Mutations in a minibinder against dTDP-4-dehydrorhamnose 3,5-epimerase

The target was a bacterial dTDP-4-dehydrorhamnose 3,5-epimerase.

Target sequence: MSQLTRLSLPGLLLWQPQVHTDPRGYFFEVNRNSELQQVLGATEFVQESQSGSFQHVLRGMHYQLDRPQAKLVRVVAGRIFDVAVDLRRQSPSFGQWFGMELCSEKKQQLFIPAGFAHGFLTLSSYAEVIYKTDQYYDPASERAIRWDDPQLAIQWPLNRAPILSAKDANATSFANAEVFLTMGSE

Starting binder sequence: SIIEQKRVQVIANIFRVYRALMPLLERAKARGMKKLAAKIEKLMKQLRDLAEKLQAGPPTAAQMQAYEEEFAELEQQEKEHMAEFNQ

The predicted pose of the binder on its target:
């Protein structure tokens, strides 16, 4: 039976599946829709995406403004530092960030509600990340905030400059970012 | 552009070869093939280093040709390590 933990920012959840092992290896249910629906309500994941990244690659901080996405993130190879930033103006944690390591060995899944920006840093030599979203990718809705924004002050576990896309390297500041004006109240 | 298409293709090929080496490395370690495991680890690092060069920005035509040649040599080494494992 999966275990659910509420994290420090409102709406973030950590999902720990029950993993069965024997001499052949392991087996577990990644998700069971009835369990997800009991906790997430009307959230229905419609798209699943996968990335592969070498060490020091940083992807983020990303969100969709007009078609906001909840995300369920898991690592299927390697280890990452995964970060979520609360962009919901009416949230008690607006502008705060949460980060944790996710790795393939622990099988943990991080749920990030709509209204958060998301990013991660690859810690292992190579990582593959899968995430489900409850809204389709919409390039017109896509937004990015600088990974190194001084107001957000995300404490990435870096010992060198990260490897970034041009888009992420040139993303806007948090101060200038479009945020979710009506989200985040209980 | 032709150079950008080549860049994307070489990066994709690096990921393909790297992923093929991951289980080979684990199997070589499990069989106690320490010298082969070390060669595989070195090759995997060389693939990551080449990927980083390609990711740093658009290459010149001369740079792109050199990167293609470097990848071809690394891919040949992958084939050689696979053959050594199967001996």
């Amino acid at each position: 039976m999966s275990q659910l933990t509420r994290l420090s920012l409102p709406g973030l959840l950590l999902w720990q599946p029950q993993v069965h092992t024997d001499p052949r290896g392991y087996f577990f249910e990644v998700n069971r829709n009835s369990e997800l629906q009991q906790v997430l309500g009307a959230t229905e994941f419609v798209q699943e995406s996968q990335s592969g990244s070498f060490q020091h690659v940083l992807r983020g901080m990303h969100y969709q403004l007009d078609r906001p996405q909840a995300k369920l993130v898991r690592v299927v190879a390697g280890r990452i530092f995964d970060v979520a930033v609360d962009l919901r103006r009416q949230s008690p944690s607006f502008g705060q960030w949460f980060g944790m390591e996710l790795c393939s060995e622990k099988k943990q899944q991080l749920f990030i509600p709509a209204g958060f920006a998301h990013g991660f840093l690859t810690l292992s030599s190579y990582a593959e990340v899968i995430y489900k979203t409850d809204q389709y990718y919409d390039p017109a809705s896509e937004r990015a905030i600088r990974w190194d924004d001084p107001q957000l002050a995300i404490q990435w576990p870096l010992n060198r400059a990260p490897i970034l896309s041009a888009k992420d390297a040139n993303a806007t500041s948090f101060a200038n970012a479009e945020v979710f004006l009506t989200m985040g109240s209980e | 552009s032709i150079i950008e298409q080549k860049r994307v293709q070489v990066i994709a090929n690096i990921f393909r070869v790297y992923r093929a080496l991951m289980p080979l490395l684990e199997r070589a370690k499990a069989r106690g093939m320490k010298k082969l495991a070390a060669k595989i680890e070195k090759l995997m690092k060389q693939l990551r280093d080449l990927a980083e060069k390609l990711q740093a920005g658009p290459p010149t035509a001369a740079q792109m040709q050199a990167y293609e040649e470097e990848f071809a040599e690394l891919e040949q080494q992958e084939k050689e390590h696979m053959a050594e494992f199967n001996q």

All structures and all changes in binding described here came from prediction, not from measurement.

The first mutant, A28V, ranked about the same as the starting design, which remained the current lead. Position 28 lay in the binder's first helix, where neither alanine nor valine made a consistent contact with the target. Elsewhere, the binder's R19 lost its packing against the target's E128, at no evident cost.

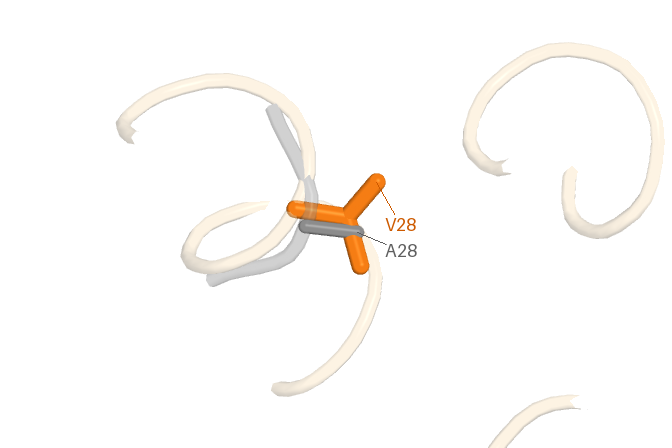
The A28V site, with the old side chain in gray and the new one in orange; target residues, blue in close-ups, are too distant to appear here. Throughout, dashed lines are the polar contacts of just the one model drawn; the text counts only contacts that most of the models share.

Q9R, also in the first helix, left predicted binding unchanged. The glutamine had not engaged the target, and the longer, positively charged arginine found no lasting partner there either.

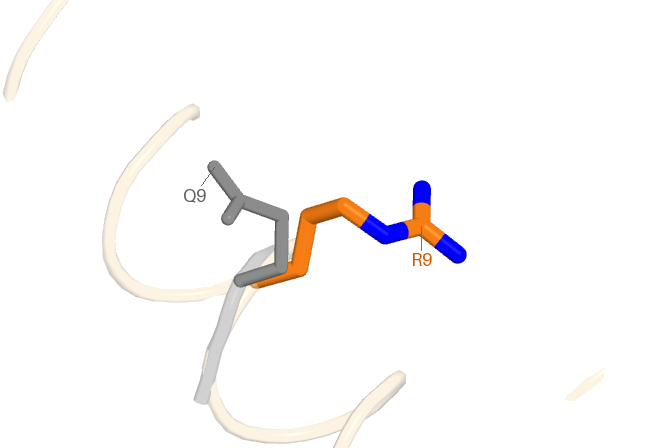
The Q9R site, with no target residue near enough to be drawn.

With R19N, predicted binding was far weaker. In the current lead, this first-helix arginine lay against the target's Y126 and E128 and formed a salt bridge with the glutamate. The mutant could not be placed reliably on the target. Asparagine is short and neutral, so it probably lacked both the reach and the charge for that role.

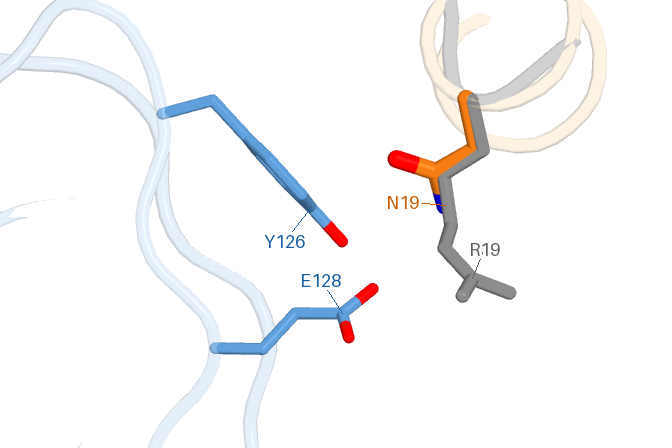
R19N laid onto the earlier design's pose, beside target residues Y126 and E128.

Y18V ranked far lower than the current lead. The binder's Y18, in the first helix, had rested against two aromatic residues of the target, F54 and Y126, and with valine there the model gave no dependable arrangement of the complex. A small branched side chain presumably could not span both rings.

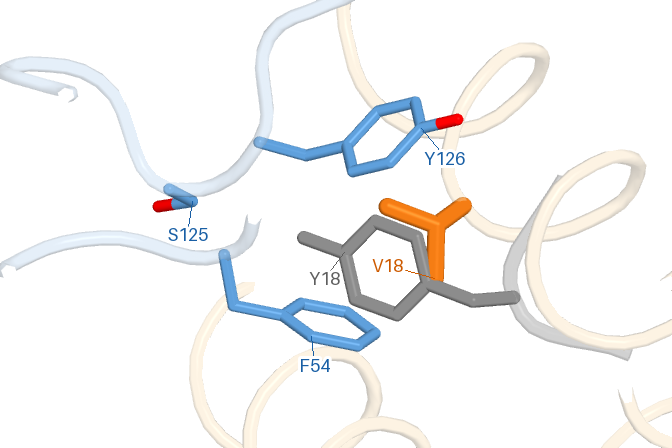
Y18V with target residues F54, S125 and Y126.

A37E made no appreciable difference to predicted binding and was not kept. This second-helix position had no persistent contact with the target as either alanine or glutamate. As in A28V, packing between the binder's R19 and the target's E128 dropped out without an apparent penalty.

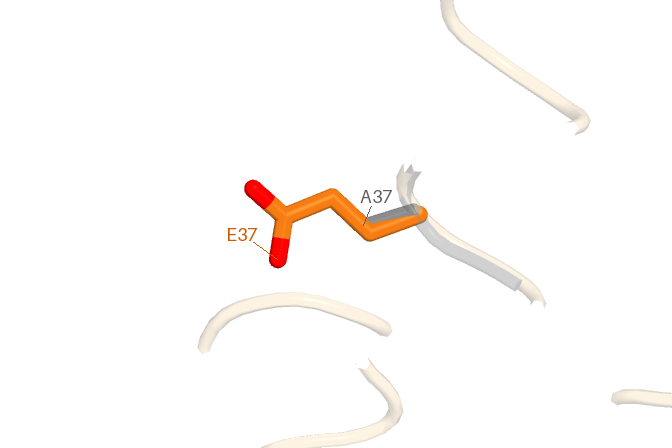
The A37E site, with no target residue within drawing distance.

A51Q was predicted to impair binding severely. The alanine, in the second helix, had sat against the target's F54, whereas the glutamine mutant had no well-defined bound position. A polar amide may have been a poor neighbor for the phenyl ring, particularly if it was shielded from water without a hydrogen-bond partner.

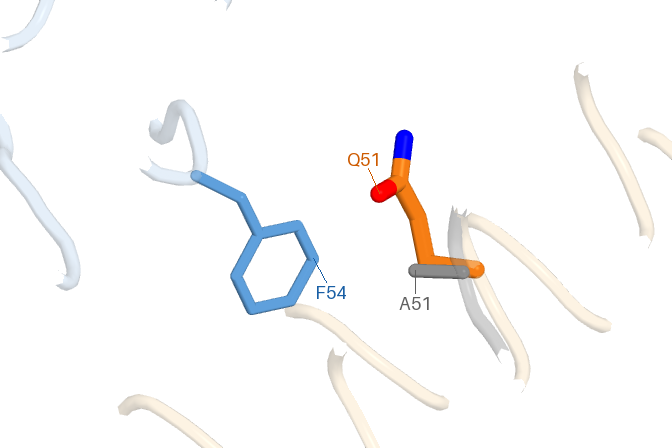
A51Q next to the target's F54.

M22A was expected to reduce affinity greatly. The methionine had extended from the first helix to the target's Y126, and once it was cut back to a methyl group the binder's placement became uncertain. This suggested that a long nonpolar side chain was needed here to help cover the tyrosine.

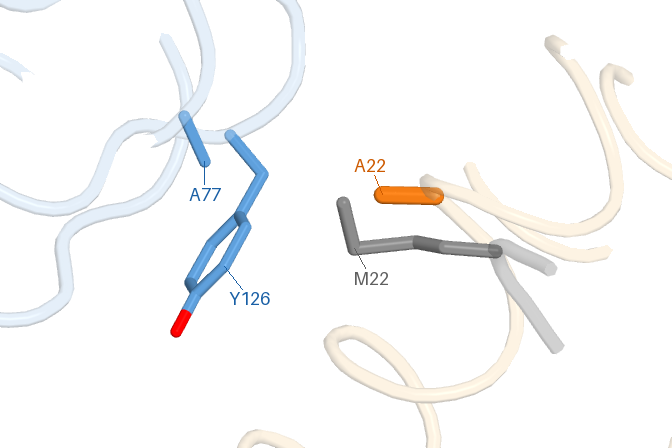
M22A with target residues A77 and Y126.

Predicted binding was sharply reduced by F15W. The binder's F15, in the first helix, had fitted against G52, S53, F54 and Y126 of the target, but no trustworthy complex emerged with tryptophan. Glycine in a strand can leave a shallow hollow for a ring, and this one may have accommodated a phenyl group better than the larger indole.

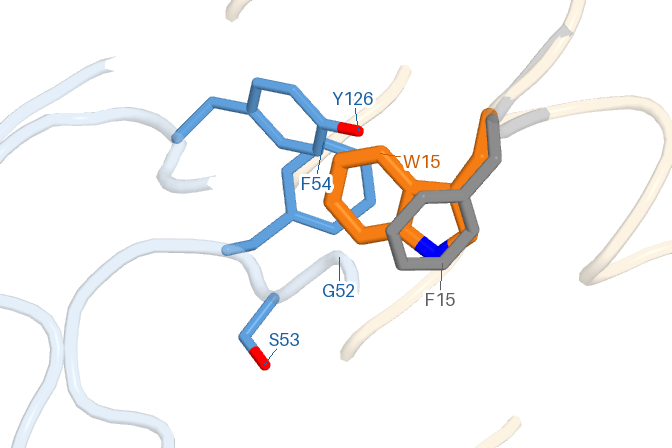
F15W laid onto the earlier design's pose, with target residues G52, S53, F54 and Y126.

A51F ranked far higher than the starting design and became the current lead. Where alanine had touched only the target's F54, phenylalanine kept that contact and also reached V57 in a target strand and I163 in a target loop. The binder's R19 no longer lay against the target's E128. Burial of a wider hydrophobic patch probably explained the gain. Since so large a ring fitted, the trouble with glutamine at this position seemed to have been its polarity more than its size.

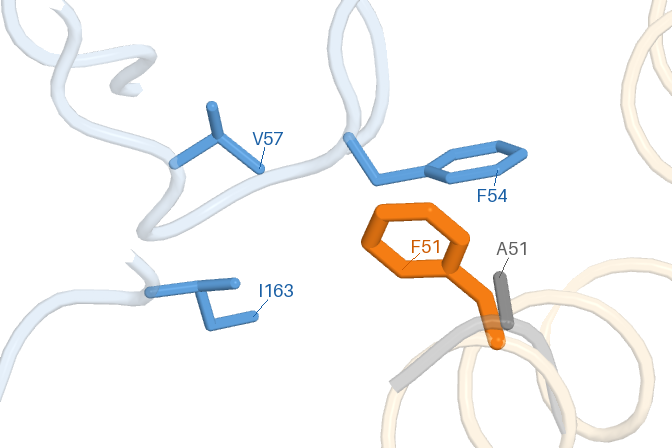
A51F with target residues F54, V57 and I163.

Adding I40V to the A51F design left predicted binding essentially where it was, and the mutation was not carried forward. Neither side chain at this second-helix position held a contact with the target. The binder's F15 lost touch with the target's S53, which appeared to matter little.

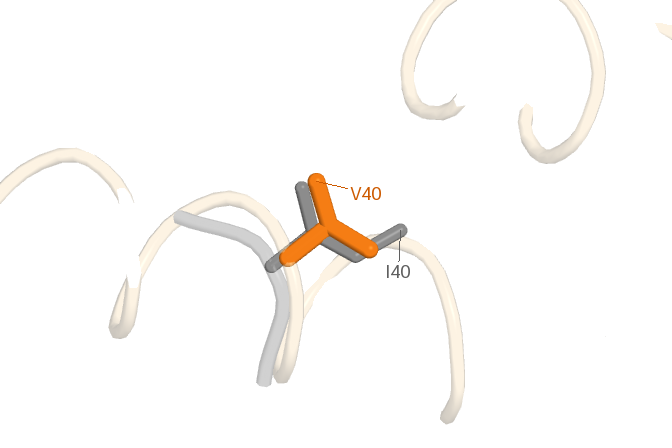
The I40V site, with no target residue close enough to show.

R48Q weakened predicted binding and was set aside. From the second helix, the arginine had lain against both F54 and S125 of the target, while glutamine retained only F54. The binder's F51 also lost its contact with the target's I163. No salt bridge had been seen for this arginine, so its value may have come from its length and the surface it covered.

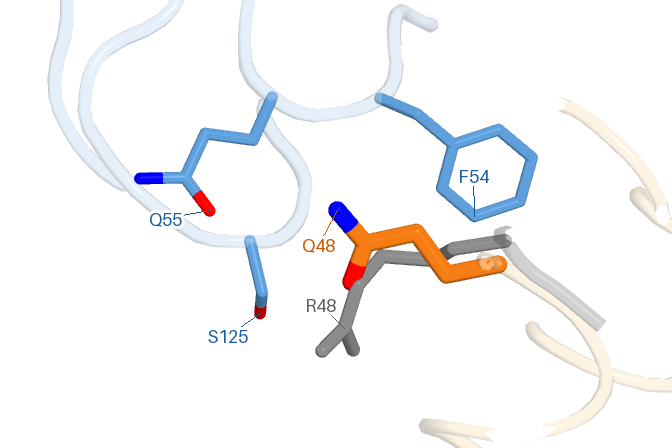
R48Q with the target's F54, Q55 and S125.

Q55M, in the binder's second helix, was predicted to improve binding, and A51F+Q55M became the current lead. Glutamine and methionine both touched the target's I163, and the only contact lost was between the binder's F15 and the target's S53, so the contacts alone did not explain the gain. A plausible reason was that methionine, similar in length but nonpolar, better suited the hydrocarbon side chain of isoleucine.

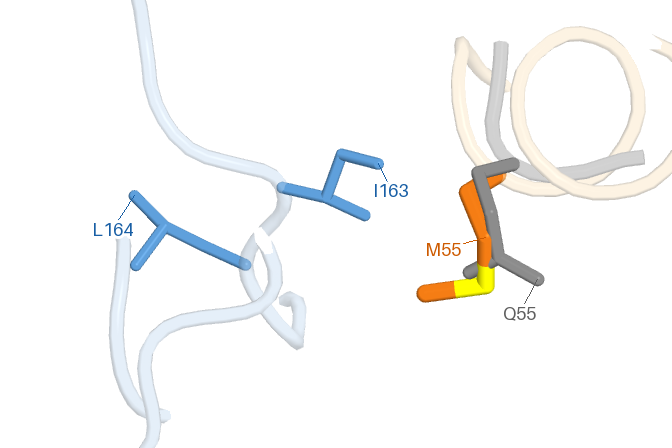
The binder's Q55M with target residues I163 and L164.

Y18L ranked far lower than A51F+Q55M. Leucine still met the target's F54 and Y126, as tyrosine had, but the binder moved on the target surface. Its I14, R48 and F51 lost contact with the target's F54, S125 and V57, respectively. Its R19 and M22 gained packing against the target's E128 and A77, and its E26 came near the target's E105, a potentially repulsive pairing of negative charges. The flat tyrosine ring may therefore have helped set the orientation on which other contacts depended.

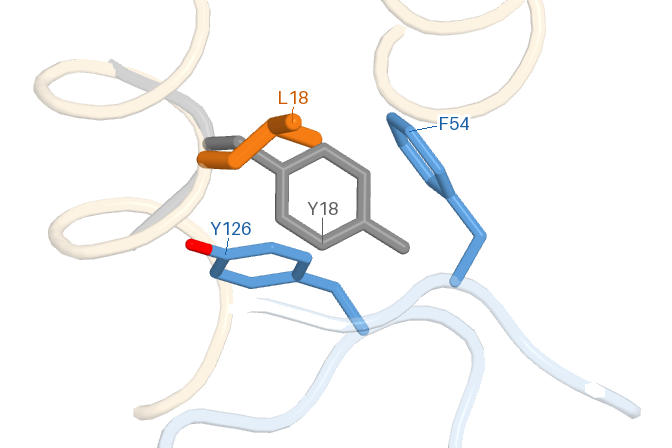
Y18L with target residues F54 and Y126, the old binder laid onto the new pose.

For Y18R, predicted binding was much weaker than for the current lead. The tyrosine's contacts with the target's F54 and Y126 gave way to a complex too uncertain to interpret. Arginine can stack on aromatic rings, but like valine and leucine it apparently could not stand in for tyrosine here, and its charge may have been costly to bury.

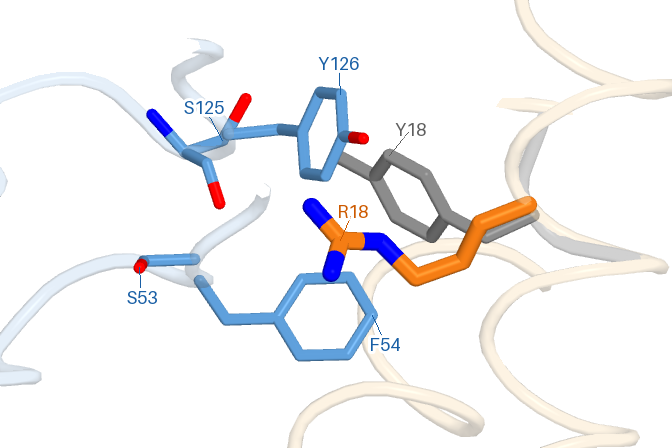
Y18R laid onto the earlier design's pose, with target residues S53, F54, S125 and Y126.

F15W, this time added to A51F+Q55M, was again expected to reduce affinity greatly. Here the complex could be modelled: tryptophan kept phenylalanine's contacts with the target's G52, F54 and Y126 and added S53. However, the salt bridge from the binder's R19 to the target's E128 was lost, as was the contact of the binder's F51 with the target's V57. The bulkier ring seemed to fit only at the expense of interactions on both helices.

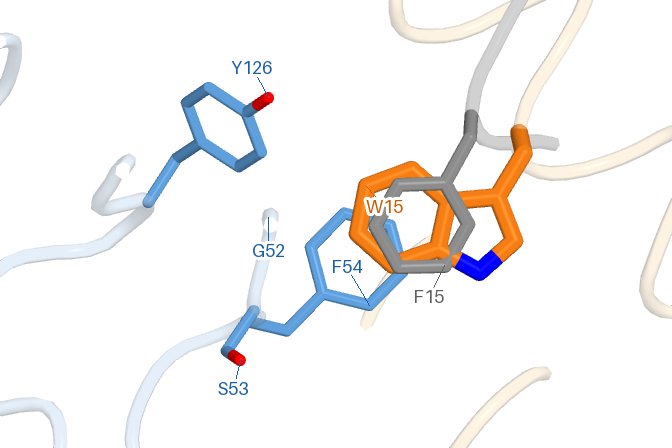
F15W in the A51F+Q55M background, with target residues G52, S53, F54 and Y126.

The best design overall was A51F+Q55M. It ranked far higher than the starting design, and its interface was predicted with confidence.

Final binder sequence: SIIEQKRVQVIANIFRVYRALMPLLERAKARGMKKLAAKIEKLMKQLRDLFEKLMAGPPTAAQMQAYEEEFAELEQQEKEHMAEFNQ

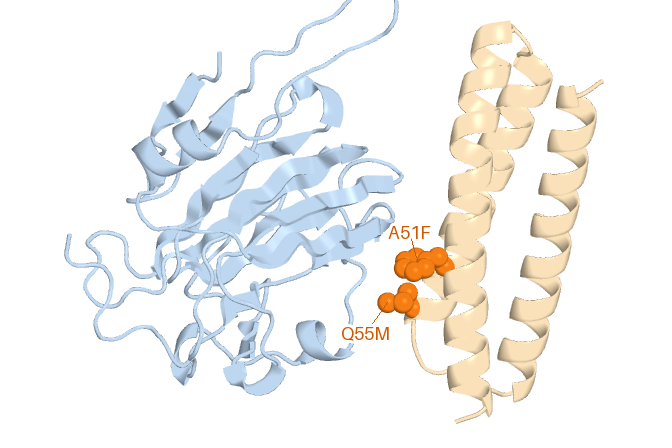
The whole final complex, with the target in pale blue, the binder in pale orange and the side chains changed by A51F+Q55M as orange spheres.

Taken together, the predictions favored a binder that surrounded the target's F54 and Y126. On the binder's first helix, I14 met the former, M22 met the latter, and F15 and Y18 touched both. The preferred side chains were a phenyl ring at 15, tyrosine at 18, a long nonpolar residue at 22 and arginine at 19, which in the final model hydrogen-bonded to the target's Y126 and paired with its E128.

On the second helix, where both gains arose, the predictions favored extending nonpolar contact toward the target's V57 and I163, with phenylalanine at binder position 51 and methionine at 55. Arginine was preferred to glutamine at 48, where it reached the target's F54 and S125. The binder's E52 formed a salt bridge with the target's R160 and touched I163, although neither E52 nor I14 was tested by mutation.

The changes to avoid, as far as the predictions went, were enlarging binder position 15 to tryptophan, putting an aliphatic or positively charged residue at 18, shortening 19, 22 or 48, and placing a polar amide at 51. Mutations away from the interface, at 9, 28, 37 and 40, offered nothing. Predicted binding was strongest when the first helix's contacts were preserved and the second helix presented hydrophobic side chains to the adjoining hydrophobic patch.